Engineer: An arginine at the end of a helix in ribonuclease VapC, from Cytophagales, meets all three CDR loops of our nanobody.

The target is: MNQYLLDTNICIHYLKGDFDLKKKVRQIGRINCYISEITIAELLFGVENSAPARYQENLKRARKFELAFSAQTLPTVTGFSIYAREKARLRRLGRVIGEFDLLIGSTALRYGLTLVTRNTKDFENLAGIQLENWIDH

The starting nanobody is: QVQLAESGGGLVQPGGSLRLSCSASGGFDSLAIIGWYRQAPGKQRELVASIVMILDERTNYADSVKGRFTISRDNVEKRVYLEMNNLKPEDTAVYYCNAKADADNYWGQGTQVTVSS

Co-folded model of the target and the binder:
């Protein structure tokens, strides 16, 4: 039984009820699924960027998710040494990865978690990363 | 390389208590998450309790054991414990210690817990 870090896109689809992700998370167990505090920040940005008619509903969903995953939300600071090492290494190789993706991936590495993402190519160059795609089989 | 050793399993009557211990040689201070898993005959291995070891300590429990089991750490002795109270026959399983850090995943050999009259 693996433990996982869910990237932000996976969490967005989970909240929307897409791709049977709620069923998948129930089968694996929520206690095996972690998220980054960066994901919370990105979800709240999405709420602020949503249509005014949807704002209160989206905020309620995001806050409920934040509460339900509070024990599973990992701080980013613990991954900073890995982040710095990987960023320097990838820059020397001419490889580009988004800053939030690098921080999320570095958290997965620090905590020994399998990163769940739809965009495995975005993360494949992180040394030692374990990846799963729960959407595109 | 981190090596894990479990101890504290045994035979106990329903309602009894046991304390499992997991020691980590070769790297306790580097571990990020330690978990207790169990596997009953014919069933899949399941997480029972976990403790996030770095920065803010956090504990998680399966619903079936909440309020009866407690996971804790001892940084001096380099151990993680599972205090199991009010044991039930359905808690009968092999209990495994698991540890995660820096893209690595380690397992102990397991300790048997049997709850029967």
């Amino acid at each position: 039984m693996n433990q996982y870090l869910l990237d932000t896109n996976i969490c967005i689809h989970y909240l929307k009820g897409d791709f049977d992700l709620k069923k998948k998370v129930r089968q694996i167990g929520r206690i095996n699924c972690y998220i980054s505090e960066i994901t919370i920040a990105e979800l709240l940005f999405g709420v602020e960027n949503s249509a005014p008619a949807r704002y209160q509903e989206n905020l309620k969903r995001a806050r409920k998710f934040e509460l339900a995953f509070s024990a599973q939300t990992l701080p980013t600071v613990t991954g900073f040494s890995i982040y710095a090492r990987e960023k320097a290494r990838l820059r020397r190789l001419g490889r580009v990865i988004g800053e939030f993706d690098l921080l999320i991936g570095s958290t997965a590495l620090r905590y020994g978690l399998t990163l769940v993402t739809r965009n495995t190519k975005d993360f494949e160059n992180l040394a030692g990363i374990q990846l799963e795609n729960w959407i595109d089989h | 390389q981190v090596q894990l050793a479990e101890s504290g399993g045994g035979l106990v009557q329903p309602g009894g208590s046991l304390r499992l211990s997991c020691s980590a040689s070769g790297g306790f201070d580097s571990l990020a998450i330690i978990g207790w898993y169990r596997q009953a005959p014919g069933k899949q291995r399941e997480l029972v309790a976990s403790i996030v070891m770095i920065l803010d300590e956090r504990t998680n429990y399966a619903d079936s054991v909440k309020g009866r089991f407690t996971i804790s750490r001892d940084n001096v002795e380099k151990r993680v414990y599972l205090e199991m109270n009010n044991l039930k026959p359905e808690d009968t399983a092999v209990y495994y210690c698991n540890a995660k850090a820096d893209a690595d995943n380690y397992w102990g050999q397991g300790t048997q817990v049997t709850v029967s009259s």

Analyst: That is the target's R110, numbering each chain sequentially, with no antibody scheme. It forms a salt bridge with the binder's D102, and its neighbour Y111 lies against the binder's A32, I33 and I54. All the structures and outcomes we discuss are computed predictions, and none is an experimental measurement.

Engineer: The first step is L31F, in the binder's CDR1. What happens?

Analyst: The leucine has no lasting contact with the target, and the change ranks far worse. Phenylalanine finds no steady partner either, but nearby contacts shift. Although some new ones appear, the binder's S30 loses its backbone hydrogen bond to target R110, and its I54 leaves target T78 and R110. The ring may disturb how the loops sit.

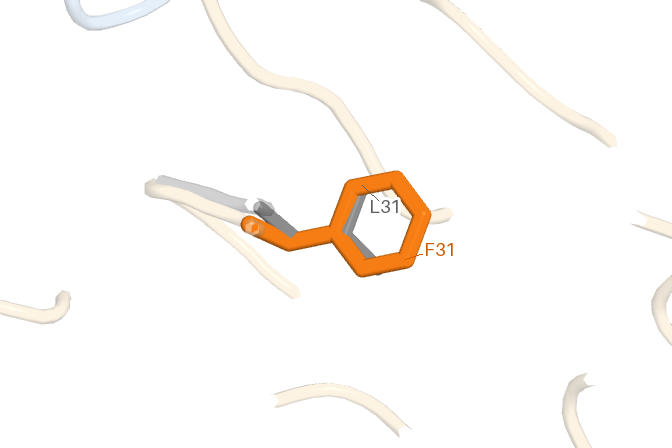
L31F, with the old side chain gray and the new one orange; target residues, blue in close-ups, are too distant to appear here. Only one of the repeated predictions is pictured each time, with dashes for its possible hydrogen bonds; the text goes by what most predictions agree on, which may be fewer bonds.

Engineer: What about V52S, in CDR2?

Analyst: The valine rests against the target's Y34 and L74. Predicted affinity is far lower with serine, and the nanobody cannot be placed reliably. A small polar group is probably a poor cover for that hydrophobic patch.

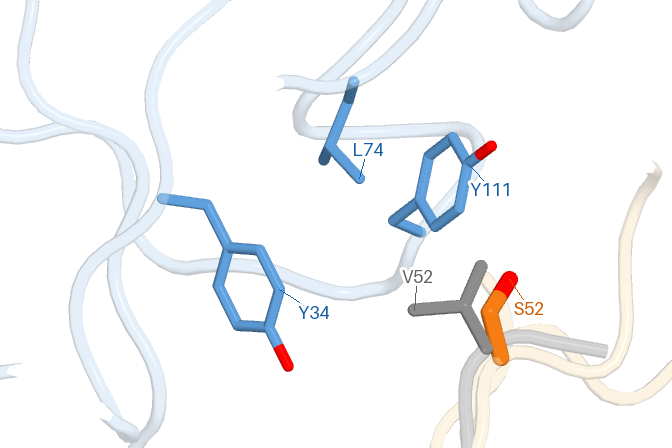
V52S beside target Y34, L74 and Y111.

Engineer: And I54Q, further along that loop?

Analyst: The isoleucine sits among the target's T78, R110 and Y111. The calculation strongly disfavors glutamine. It keeps T78 and hydrogen-bonds to R110 but gives up Y111, while the binder's V52 loses target Y34. The polar bond apparently cannot repay the lost nonpolar contact.

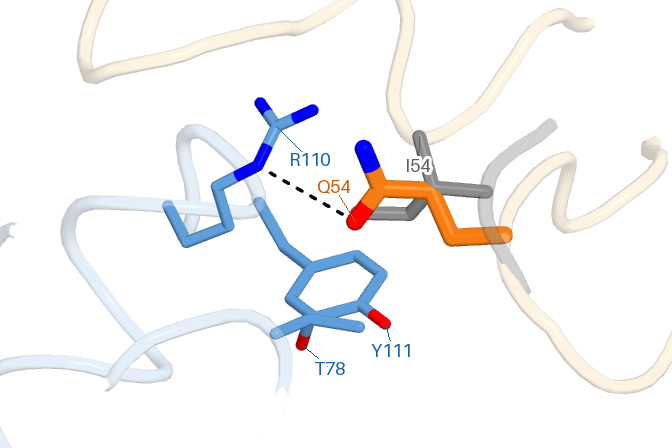
I54Q with target T78, R110 and Y111.

Engineer: How does S50R fare, also in CDR2?

Analyst: The serine only grazes the target's Q3 and Y34. Arginine ranks far worse and yields no trustworthy binding geometry. There may be too little room for so long a side chain.

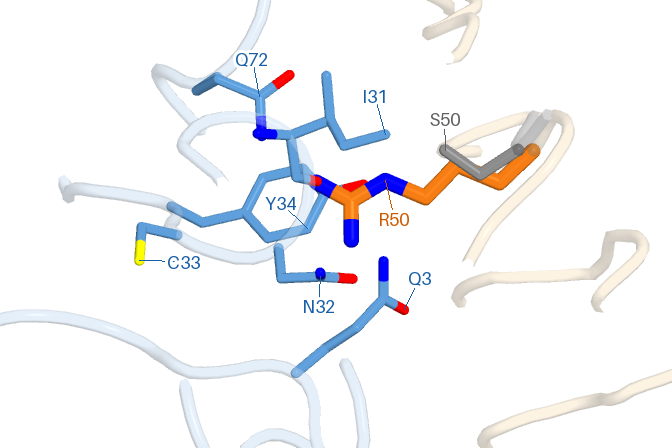
S50R laid onto the earlier design's pose, near target Q3, Y34 and Q72.

Engineer: Suppose we make V52T, at the valine touching target Y34 and L74.

Analyst: Predicted affinity is lower. Threonine contacts target Y111 instead, and the binder's S50 gains a hydrogen bond to Y34, but CDR3 loses its contact with target G112 and its backbone bonds to L109. Since threonine is about valine's size, both replacements suggest that polarity is unwelcome here.

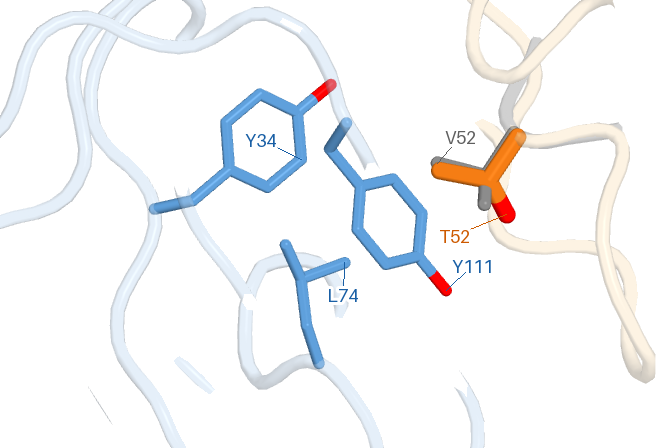
V52T with target Y34, L74 and Y111.

Engineer: What does A101Q do in CDR3?

Analyst: The alanine makes only slight contact with the target's L109 and R110. Glutamine is strongly disfavored, with no dependable pose to inspect. It may crowd the spot where the binder's next residues, D102 and A103, pair with the target's backbone.

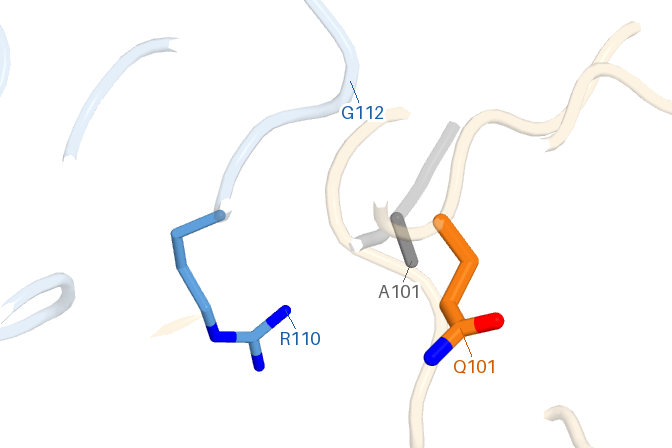
A101Q near target R110 and G112.

Engineer: And K100H, next door?

Analyst: The lysine lies along the target's Q3 and G112. Histidine ranks worse. It keeps those contacts and adds hydrogen bonds to Q3 and the G112 backbone, while the binder's R58 loses its bond to target S70. The contacts do not clearly explain the result, though lost charge or reach might.

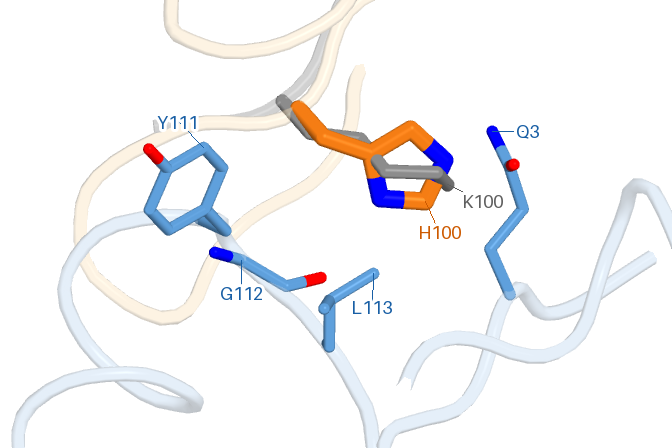
K100H among target Q3, Y111, G112 and L113.

Engineer: How about A101G, at the alanine that brushes target L109 and R110?

Analyst: This ranks better and replaces the starting sequence as the best design so far. Glycine lightly touches the target from L109 through G112. Taken with glutamine, it suggests a tight spot where having no side chain helps the loop settle.

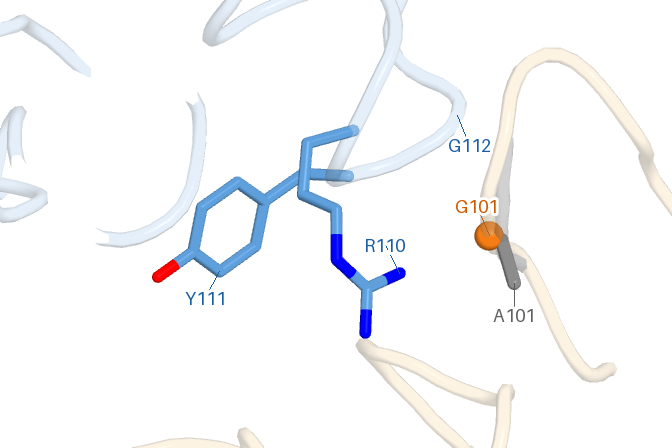
A101G beside target R110, Y111 and G112.

Engineer: With that carried forward, the next step is I54P.

Analyst: The isoleucine still contacts target T78, R110 and Y111, and predicted affinity falls with proline. Only a faint contact with R110 remains. As with glutamine, the likely cost is lost hydrophobic packing.

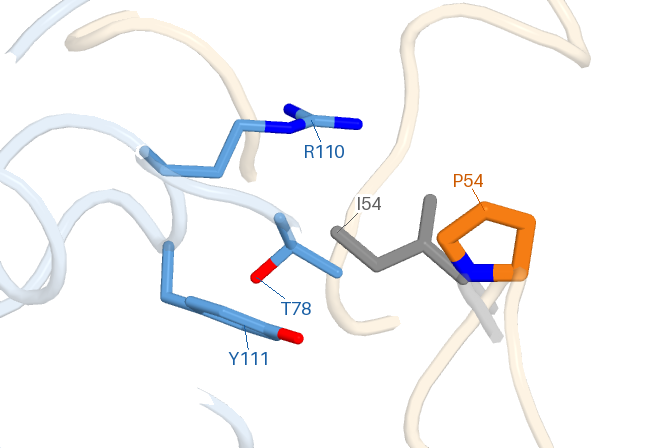
I54P with target T78, R110 and Y111.

Engineer: What comes of R58K, in CDR2?

Analyst: The arginine hydrogen-bonds to the target's backbone at S70, A71 and T73, and leans on A71. Lysine ranks about the same, so arginine stays. The lysine hardly reaches those residues, which suggests that the bonds add little net benefit.

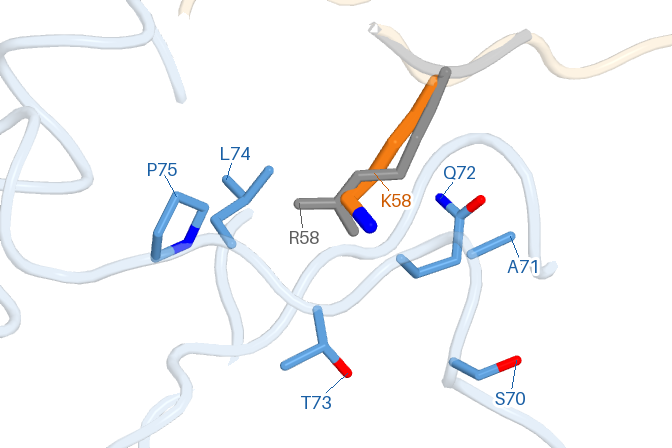
R58K along the target stretch from S70 to P75.

Engineer: And the opposite exchange, K100R, where lysine meets target Q3 and G112?

Analyst: The calculation favors it, and it joins A101G in the best design so far. Arginine keeps those contacts and hydrogen-bonds to target N2 and the G112 backbone. The binder's I33 also gains target L113, while R58 loses its bond to target S70. Histidine made hydrogen bonds too, so the advantage may lie in combining them with length and positive charge.

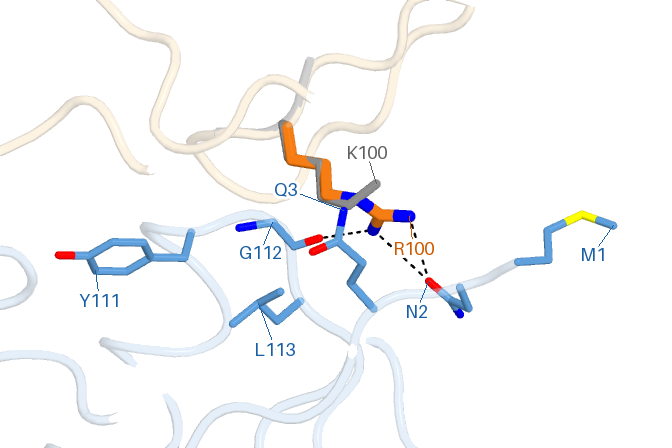
K100R with target N2, Q3, G112 and their neighbours.

Engineer: What if R100Y replaces that arginine, now engaged with target N2, Q3 and G112?

Analyst: Predicted affinity is much lower, and no convincing complex emerges. Like histidine, tyrosine puts a ring where a flexible cation seems to fit best. Arginine is retained.

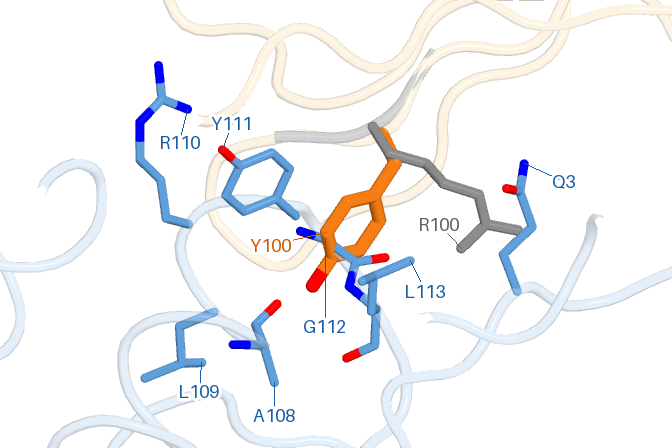
R100Y laid onto the earlier design's pose, near target Q3 and A108 through L113.

Engineer: Back in CDR2, how does L55G do?

Analyst: The leucine rests on the target's P75 and T78. With glycine, predicted affinity is higher, so this change is carried forward too. Glycine only skims P75, T78 and Y111, and the binder's R58 stops leaning on target A71. Those contacts do not explain the gain; perhaps leucine's bulk is awkward for the loop.

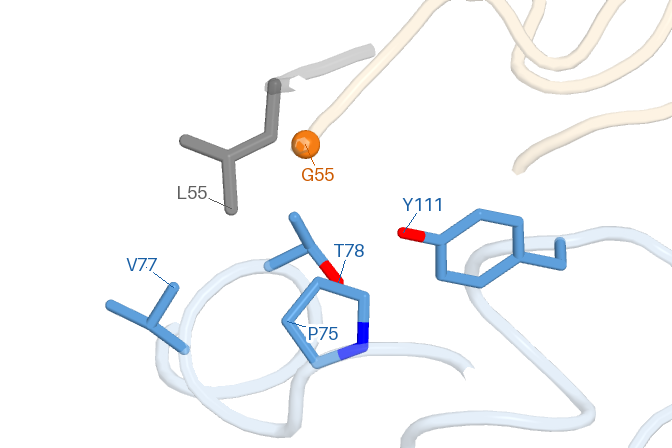
L55G near target P75, V77, T78 and Y111.

Engineer: What about D104N, in CDR3?

Analyst: The aspartate just brushes target G112. The ranking is essentially unchanged, and the change is not kept. Asparagine makes the same marginal contact, so the charge probably matters little at this edge of the interface.

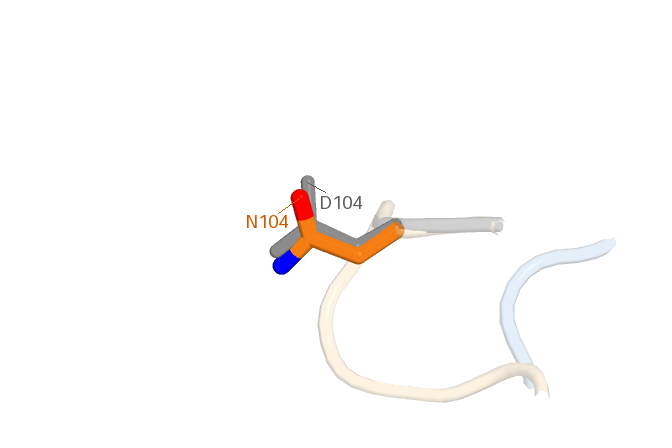
D104N, with no target residue close enough to draw.

Engineer: And I54L, at the isoleucine against target T78, R110 and Y111?

Analyst: The calculation has no clear preference, so isoleucine stays. Leucine keeps the same partners and adds a backbone hydrogen bond to Y111. Set beside glutamine and proline, this suggests that a sizeable aliphatic side chain matters more than where it branches.

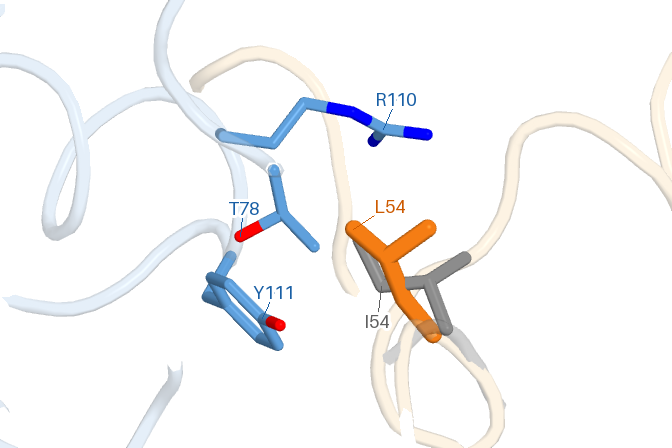
I54L with target T78, R110 and Y111.

Engineer: What happens with G55P, where glycine skims target P75, T78 and Y111?

Analyst: Predicted affinity holds about level, and glycine remains. Proline restores contact with P75 and T78, and the binder's I54 gains a backbone hydrogen bond to target Y111. Since rigid proline matches glycine, compactness is a likelier explanation than flexibility for the gain over leucine.

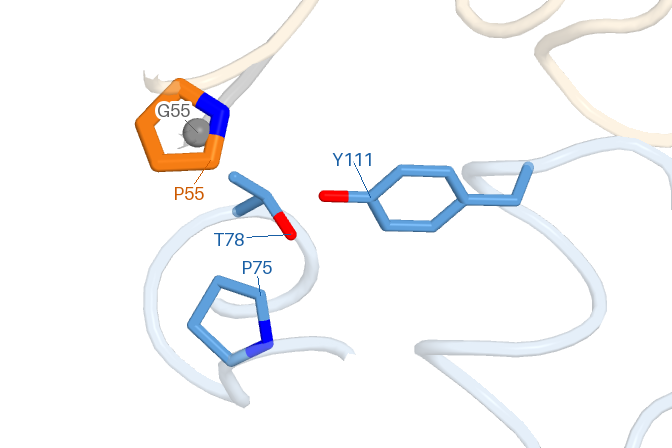
G55P beside target P75, T78 and Y111.

Engineer: Which design comes out best overall?

Analyst: The one carrying L55G/K100R/A101G, which ranks far better than the start and has a confidently predicted interface.

Its sequence is: QVQLAESGGGLVQPGGSLRLSCSASGGFDSLAIIGWYRQAPGKQRELVASIVMIGDERTNYADSVKGRFTISRDNVEKRVYLEMNNLKPEDTAVYYCNARGDADNYWGQGTQVTVSS

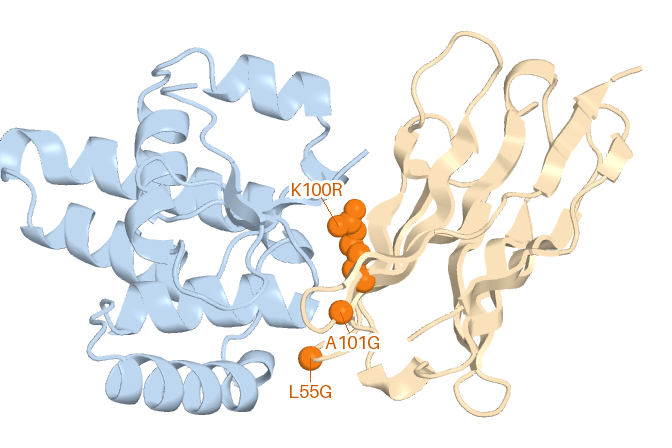
The final complex, with the target pale blue, the binder pale orange and the changed side chains of L55G/K100R/A101G as orange spheres.

Engineer: So what does this target want from a binder?

Analyst: The predictions favor hydrophobic cover for the target's Y34, T78 and Y111, supplied by the binder's I33, valine at 52, and isoleucine or leucine at 54. In CDR3 they favor arginine at 100, reaching target N2 and G112, followed by glycine at 101. The binder's D102 and A103 then pair with the target's backbone at L109 and R110, and D102 supplies the salt bridge. Framework residues Y37, L47 and N60 also meet the target, but like I33, D102 and A103 they are never varied, so their importance is inferred from contacts alone.

Binder position 55 does best with compact glycine or proline, while 58 tolerates lysine and 104 asparagine. The calculation argues against polar residues at 52, glutamine or proline at 54, rings at 100, long side chains at 50 or 101, and phenylalanine at 31, even though that position has no steady contact with the target.